A tyrosine on a helical stretch of cytidine deaminase, here the enzyme from Gammaproteobacteria, offers a binder both an aromatic face to lean on and a hydroxyl to hydrogen-bond with. A 72-residue minibinder meets it with two of its three helices.

The target sequence: MSTLSSTDAQALLSAAEQVIQNAYEPYSHYPVGAAILLGDNSVVTGVNVENAAYPSGICAERVAIGNAVSQGKKDFKAIAVYSPKGDISPCGMCRQTISEFGPDITLVFKWQGEIRQLPISELLPFSFSNETMGKDN

The starting binder: GYREEFRRLMAEGLYYLEEKGDKDEAAYIMNQIDALMERFEAYYGDEYDDDESYLMYNMLHAIDYLYFYIYQ

Modelled complex:
Amino acid sequence: MSTLSSTDAQALLSAAEQVIQNAYEPYSHYPVGAAILLGDNSVVTGVNVENAAYPSGICAERVAIGNAVSQGKKDFKAIAVYSPKGDISPCGMCRQTISEFGPDITLVFKWQGEIRQLPISELLPFSFSNETMGKDN
Amino acid sequence: GYREEFRRLMAEGLYYLEEKGDKDEAAYIMNQIDALMERFEAYYGDEYDDDESYLMYNMLHAIDYLYFYIYQ
């Protein structure tokens, strides 16, 4: 049982939202924030950092993970992602990076007006079927 | 439009990368996505609505994904 209460899920999403202003997204104009709930109940955040050499960009989730690990913290309970510009879920690269730290980490994100929670192990590779194919959703 | 062209290119890139194991062709497709992003940026400039921002974001992540697995 690793899902957060509705209140705790909203709080984690709010933490991701609060750092959005710091995103560096001059190429997409699509800011993304991420927040990690650690085992000690503290929160670490990250924002996307884009680059003109596009493969050198770093998604918000990977920035948050790097931030946490640089502080010696690797026990992740949950990771939230947020964008004010629309629905967002962890992309395939971030799914692989998150999975390194455990299959039971809870992902928290808004999708079609609902807060979704599911363990990373249950995330299908949606990064290009839902987001890039539009919606057929 | 741009979204339909991106969908086609990404489907082709994934096909060559994951189904055929043809990293050279996948890299060629990745370069076509990069060219599409340049045309998109030239057409819209820096004035994206939310849908345009979302499309550009996904194109950036497609490049990241393809690059990682082509050169891994």

All the structures and effects on binding described here are inferred by computation, not observed in an experiment.

That tyrosine is the target's Tyr54, and at the start it touches the binder's Met37, on helix 2, and Leu60, on helix 3. Helix 3 supplies most of the interface, running from the target's Ser28 to Tyr30 loop toward Pro55 and Met93, while helix 1 reaches the target's Phe128 and Met133. Each candidate is made from the parent, meaning the best design so far, and compared with it.

The first candidate combines M37A and Y54A, and it scores above the start, becoming the parent. Ala37 still touches the target's Tyr54. The binder's own Tyr54, on helix 3, rests against target Tyr30, and alanine keeps that contact too. Meanwhile binder Glu38 and Met56 settle against target Tyr54, and binder Tyr48 gains a hydrogen bond to the backbone of target Tyr27. Less bulk may allow a closer fit, though neither change can be credited alone.

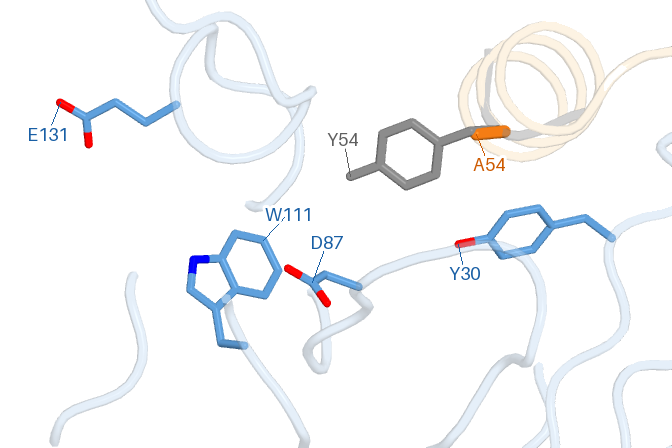
Y54A near target Tyr30, with the old side chain in gray, the new one in orange and target residues in blue. Here and below, any dashes link polar atoms that lie close in one sampled model; only those that persist from model to model count as bonds in the text.

D64Q, on helix 3, is predicted to be beneficial and is carried forward. The aspartate forms a salt bridge with the target's Arg62 and touches Met93. Glutamine gives up the bridge, keeps Met93 and adds Pro55 and Gly57. A longer, uncharged side chain may suit this largely nonpolar patch, since burying a carboxylate can cost more than a salt bridge repays.

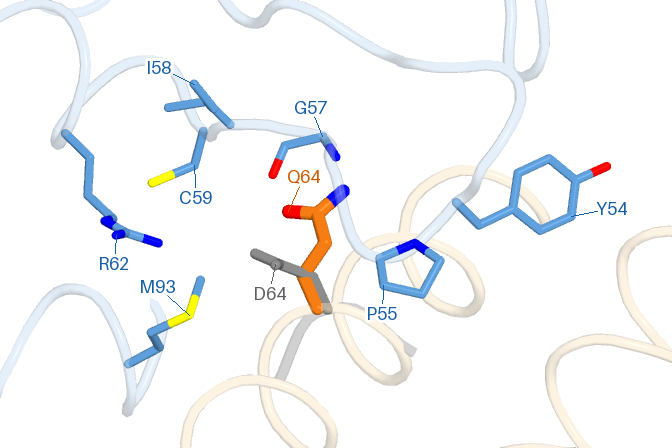
D64Q among target Pro55, Gly57, Arg62 and Met93.

With D51E, the candidate scores level with the parent, which stays in place. Asp51, early in helix 3, only grazes the target's Lys135, and glutamate finds no lasting partner. The same charge on a longer arm seems to matter little at this edge.

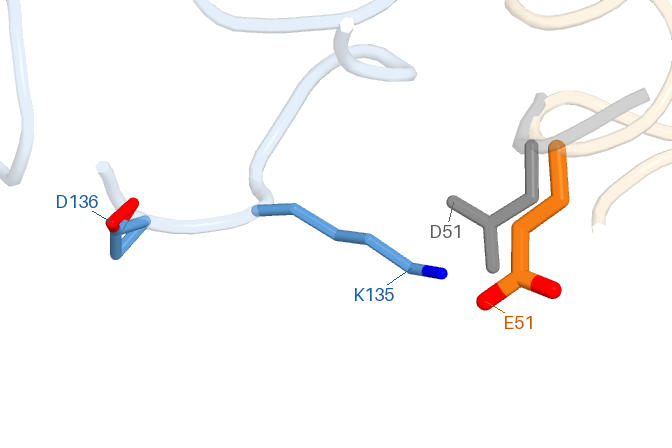
D51E beside target Lys135 and Asp136.

Pairing D34P with M56E is predicted to be deleterious. The binder's Met56 lies against target Tyr27, Ser28 and Tyr54; glutamate keeps Ser28 and hydrogen-bonds to Tyr54, but binder Ala37 and Glu38 lose touch with that ring. Position 34 has little target contact either way, yet proline tends to disrupt a helix. Lost packing, a distorted helix 2 or both could be responsible.

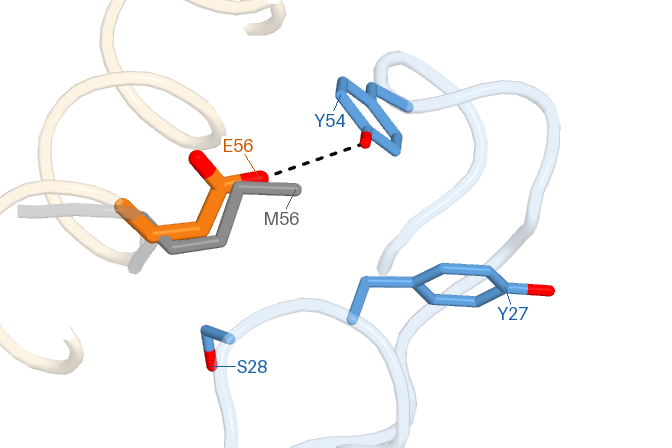
M56E with target Tyr27, Ser28 and Tyr54.

The candidate carrying D34M and L60N scores below the parent. Binder Leu60 spans the target's Glu50 and Tyr54, whereas asparagine reaches only Tyr54, and Met34 makes no stable contact. Binder Glu38 also slips off Tyr54. A polar amide is plausibly a poor substitute for leucine in mid-interface, although the pairing leaves the cause open.

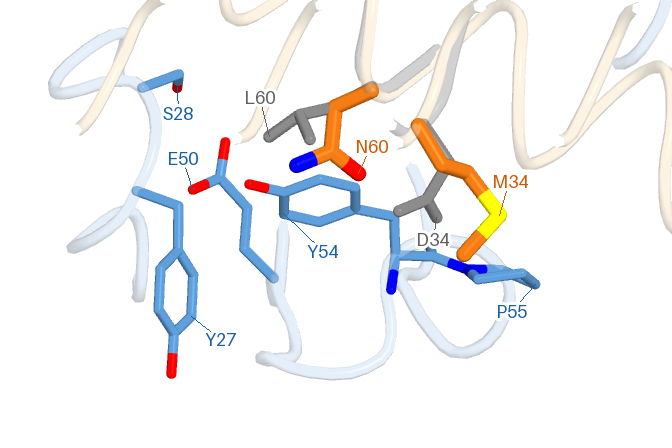
L60N and D34M around target Glu50, Tyr54 and Pro55.

A37G and E38W, neighbors on helix 2, are together predicted to be deleterious. Tryptophan lies against the target's Tyr54, as the glutamate does, but glycine hardly reaches it. Removing alanine's methyl group sacrifices packing and may loosen the helix, and the bulky indole could carry its own cost.

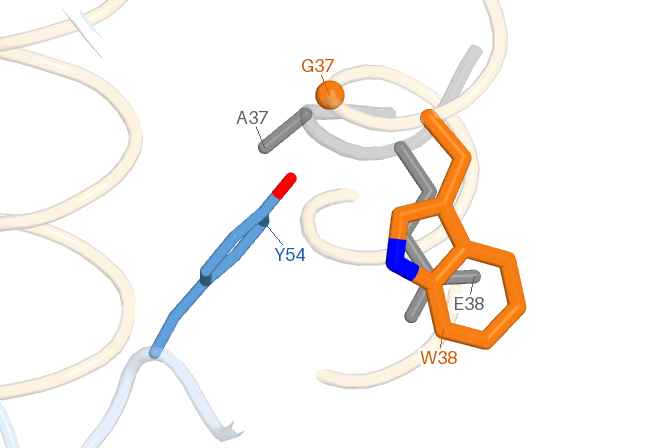
E38W and A37G next to target Tyr54.

N58Q is predicted to be neutral and is not kept. On helix 3, Asn58 touches the target's Phe128, while glutamine instead meets Thr132 and Met133 and hydrogen-bonds to the Thr132 backbone. It looks like an even exchange along the target's C-terminal stretch.

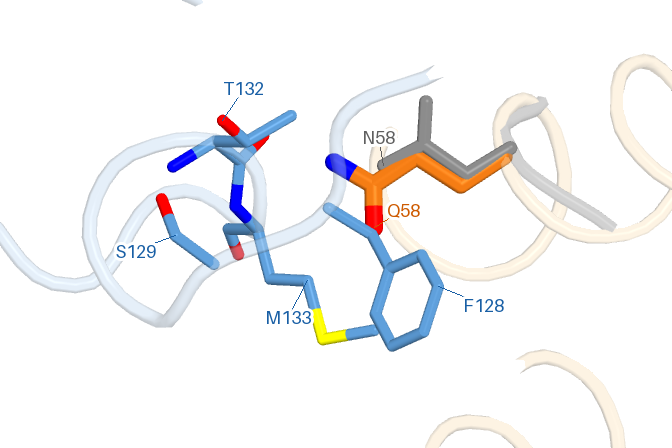
N58Q near target Phe128, Thr132 and Met133.

Making M10V and Y57V together gives a candidate that scores about the same as the parent, so both are set aside. On helix 1, position 10 trades target Phe126 for Phe128. On helix 3, valine keeps target Tyr30 and picks up Ser28, but loses the tyrosine's reach to Val32 and Ile88. The contacts do not explain why shedding so large a ring shows no net cost.

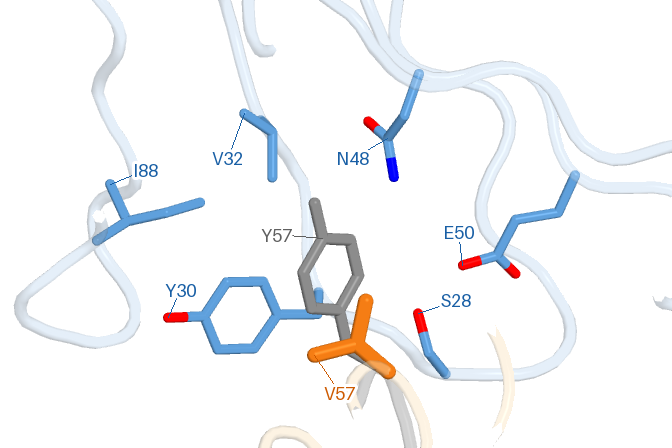
Y57V among target Ser28, Tyr30, Val32 and Ile88.

E4Y with A37W scores far below the parent. Position 4, on helix 1, has no persistent target contact before or after. Trp37 reaches the target's Tyr27 as well as Tyr54, but binder Glu38 loses Tyr54, and binder Tyr48 loses its hold on Tyr27 and Ser28. The indole probably crowds out its neighbors, though an effect of Tyr4 cannot be excluded.

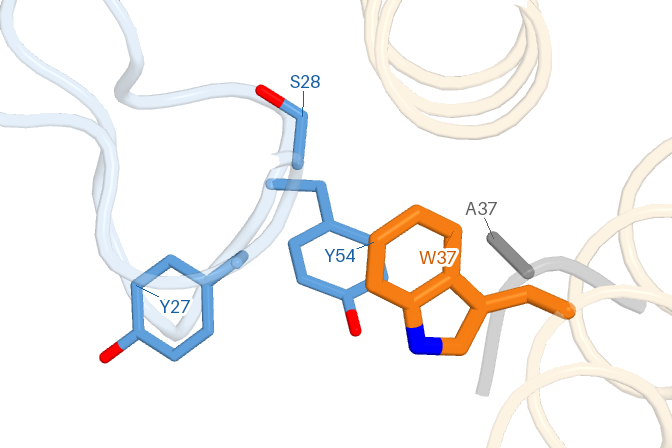
A37W beside target Tyr27, Ser28 and Tyr54.

H61Q, in the middle of helix 3, scores above the parent and is kept. Histidine touches the target's Cys91, whereas glutamine lies against Phe128. A flexible amide may fit here more comfortably than a rigid imidazole, but the switch of partners alone does not establish why.

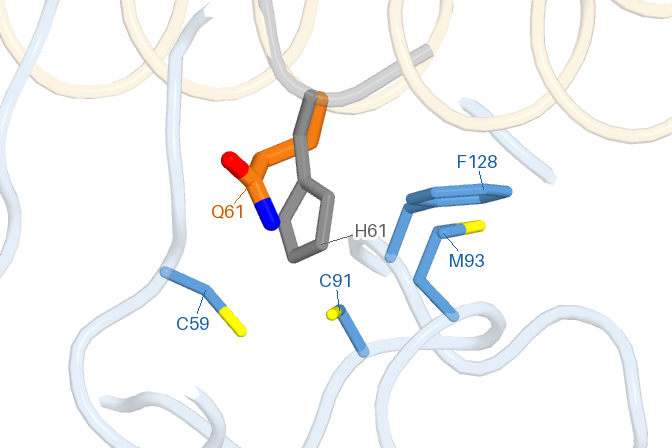
H61Q with target Cys59, Cys91, Met93 and Phe128.

The combination of M10R and Q64K is predicted to be neutral, leaving the parent unchanged. Position 10 exchanges packing against the target's Phe128 and Met133 for a salt bridge with Asp136. Lys64 keeps glutamine's contacts with target Pro55 and Gly57 and adds Met93. Each change may be harmless, or their effects may cancel.

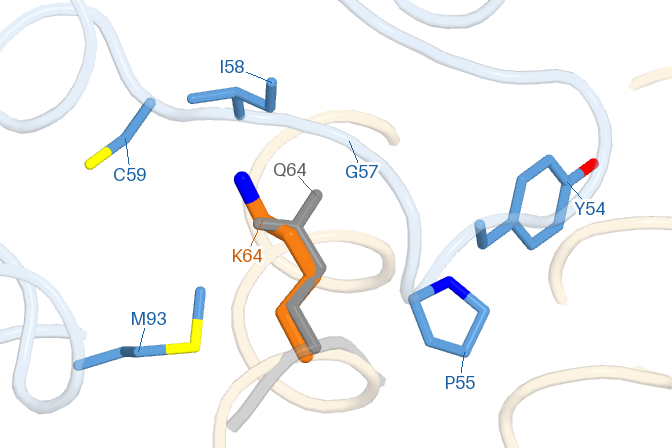
Q64K near target Pro55, Gly57 and Met93.

On its own, M56S scores below the parent. Serine hydrogen-bonds to the backbone of the target's Tyr27 and still touches Ser28, but lacks methionine's contact with Tyr54. Binder Glu38 also leaves Tyr54, and binder Tyr48 loses its bond to Tyr27. As with glutamate at this position, a new hydrogen bond seems poor compensation for a long nonpolar side chain.

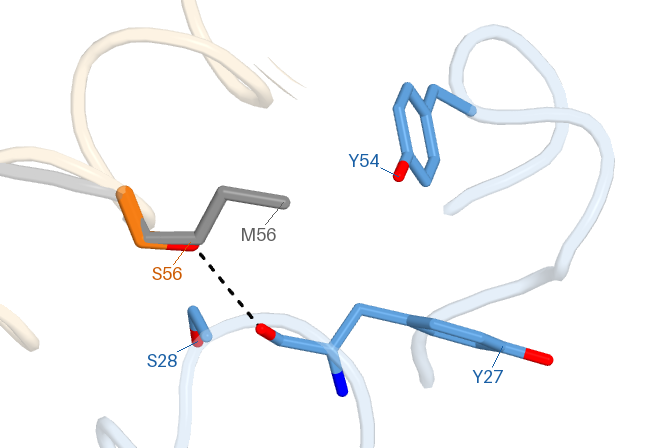
M56S alongside target Tyr27, Ser28 and Tyr54.

Q64R scores on a par with the parent, so glutamine stays. Arginine retains the target's Pro55 and Gly57, extends to Ile58 and Met93, and hydrogen-bonds to the Gly57 backbone. The cost of partly burying a charge may offset those extra contacts.

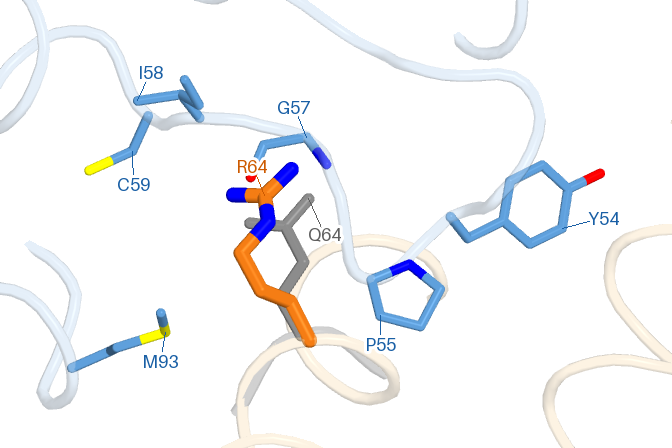
Q64R among target Pro55, Gly57, Ile58 and Met93.

One position earlier on helix 3, I63K is predicted to be deleterious. Isoleucine covers the target's Tyr54 and Pro55, while lysine keeps only Tyr54, and binder Ala37 and Glu38 both come away from that ring. New hydrogen bonds from binder Gln64 to the target backbone do not rescue the candidate, suggesting that this spot prefers a branched hydrophobic group to a charged one.

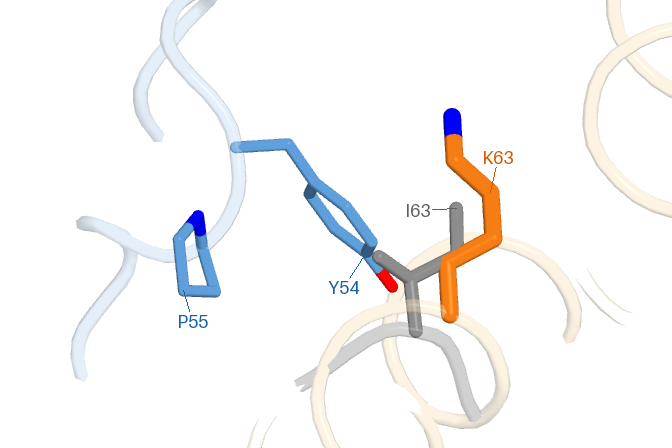
I63K next to target Tyr54 and Pro55.

Y65N is predicted to be neutral and is left behind. The binder's Tyr65, on helix 3, spreads over target Gly92, Met93, Phe126 and Phe128. Asparagine keeps Met93 and Phe128 and bonds to the Met93 backbone. Binder Leu14 now reaches Phe128 and binder Tyr69 bonds to the Gly92 backbone, which may make up for the missing ring.

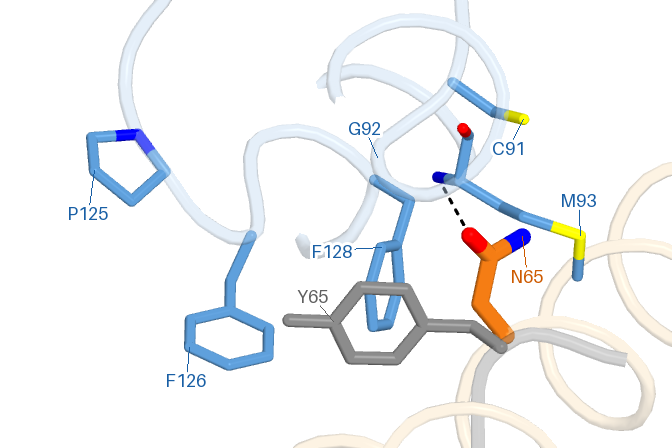
Y65N with target Gly92, Met93, Phe126 and Phe128.

The R7K candidate scores alongside the parent and does not replace it. Arg7, on helix 1, has no settled target partner in this parent, while lysine touches the target's Met133. The charge is conserved, and the added contact appears to be worth little.

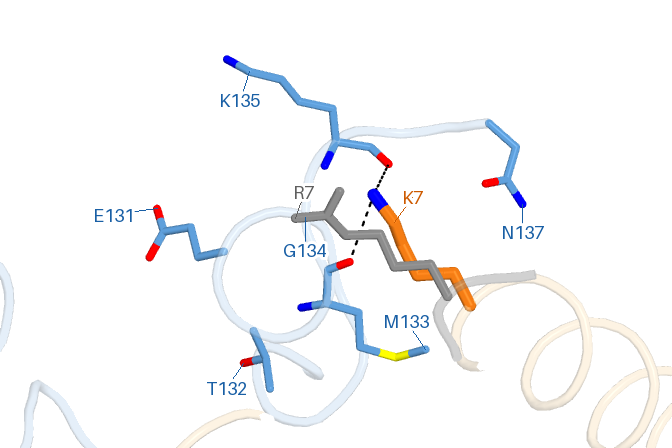
R7K near target Thr132, Met133 and Gly134.

L14R, also on helix 1, is predicted to be neutral, and leucine remains. Leu14 makes no consistent contact with the target, whereas arginine stretches to its Phe126. Here too, an extra touch on the C-terminal stretch brings no evident reward.

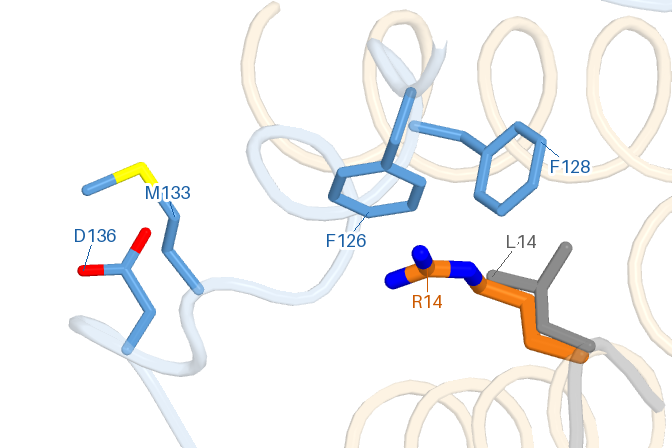
L14R beside target Phe126 and Phe128.

M10R together with E38R scores above the parent, and both changes are kept. Arg10 gives up methionine's packing against the target's Phe128 and Met133 and merely brushes Glu131. Arg38 stays against target Tyr54 and donates a hydrogen bond to the backbone of Ala52, which a glutamate carboxylate cannot do. The contacts point to position 38 as the likelier contributor, but neither change is tested alone.

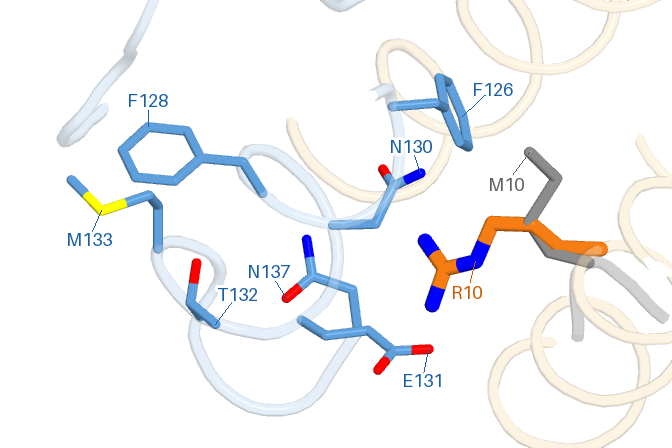
M10R near target Phe128, Glu131 and Met133.

That candidate is the best overall. It carries M10R, M37A, E38R, Y54A, H61Q and D64Q, scores far above the start and has a confidently predicted interface.

Its sequence: GYREEFRRLRAEGLYYLEEKGDKDEAAYIMNQIDALARRFEAYYGDEYDDDESALMYNMLQAIQYLYFYIYQ

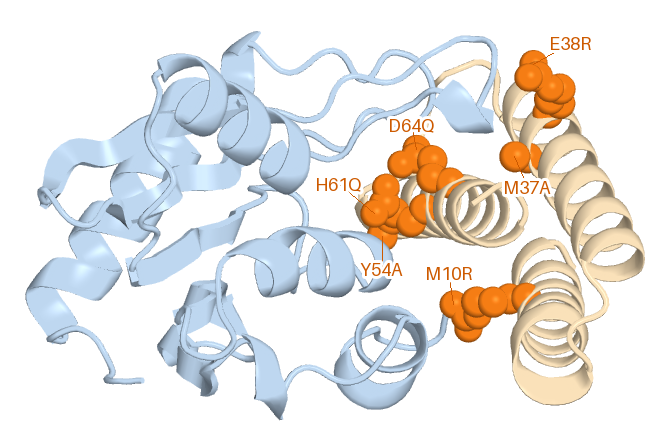
The whole final complex, with the target in pale blue, the binder in pale orange and side chains that differ from the start as orange spheres.

Above all, the predictions favor close, mostly nonpolar packing around the target's Tyr54 and Pro55. The binder supplies it through Met56, Leu60 and Ile63, with Tyr67 on the proline. Helix 2 completes the enclosure with a small Ala37, a long hydrogen-bond donor in Arg38, and Glu41 bonding to the tyrosine. On one flank, binder Tyr48, Ser53, Ala54 and Tyr57 hold the target's Tyr27 to Tyr30 loop, and binder Asp50 pairs with target Lys85. On the other, binder Gln64, Tyr65 and Phe68 meet target Met93. Glutamine is favored over histidine at binder position 61 and over aspartate at 64, where arginine does about as well.

Binder positions 7, 14, 51, 58 and 65 tolerate the changes tried without improving. What the predictions disfavor is a polar or charged side chain at 56 or 63, even when it brings new hydrogen bonds. With less certainty, because these changes come in pairs, they also argue against asparagine at 60, glycine or tryptophan at 37, and proline within helix 2.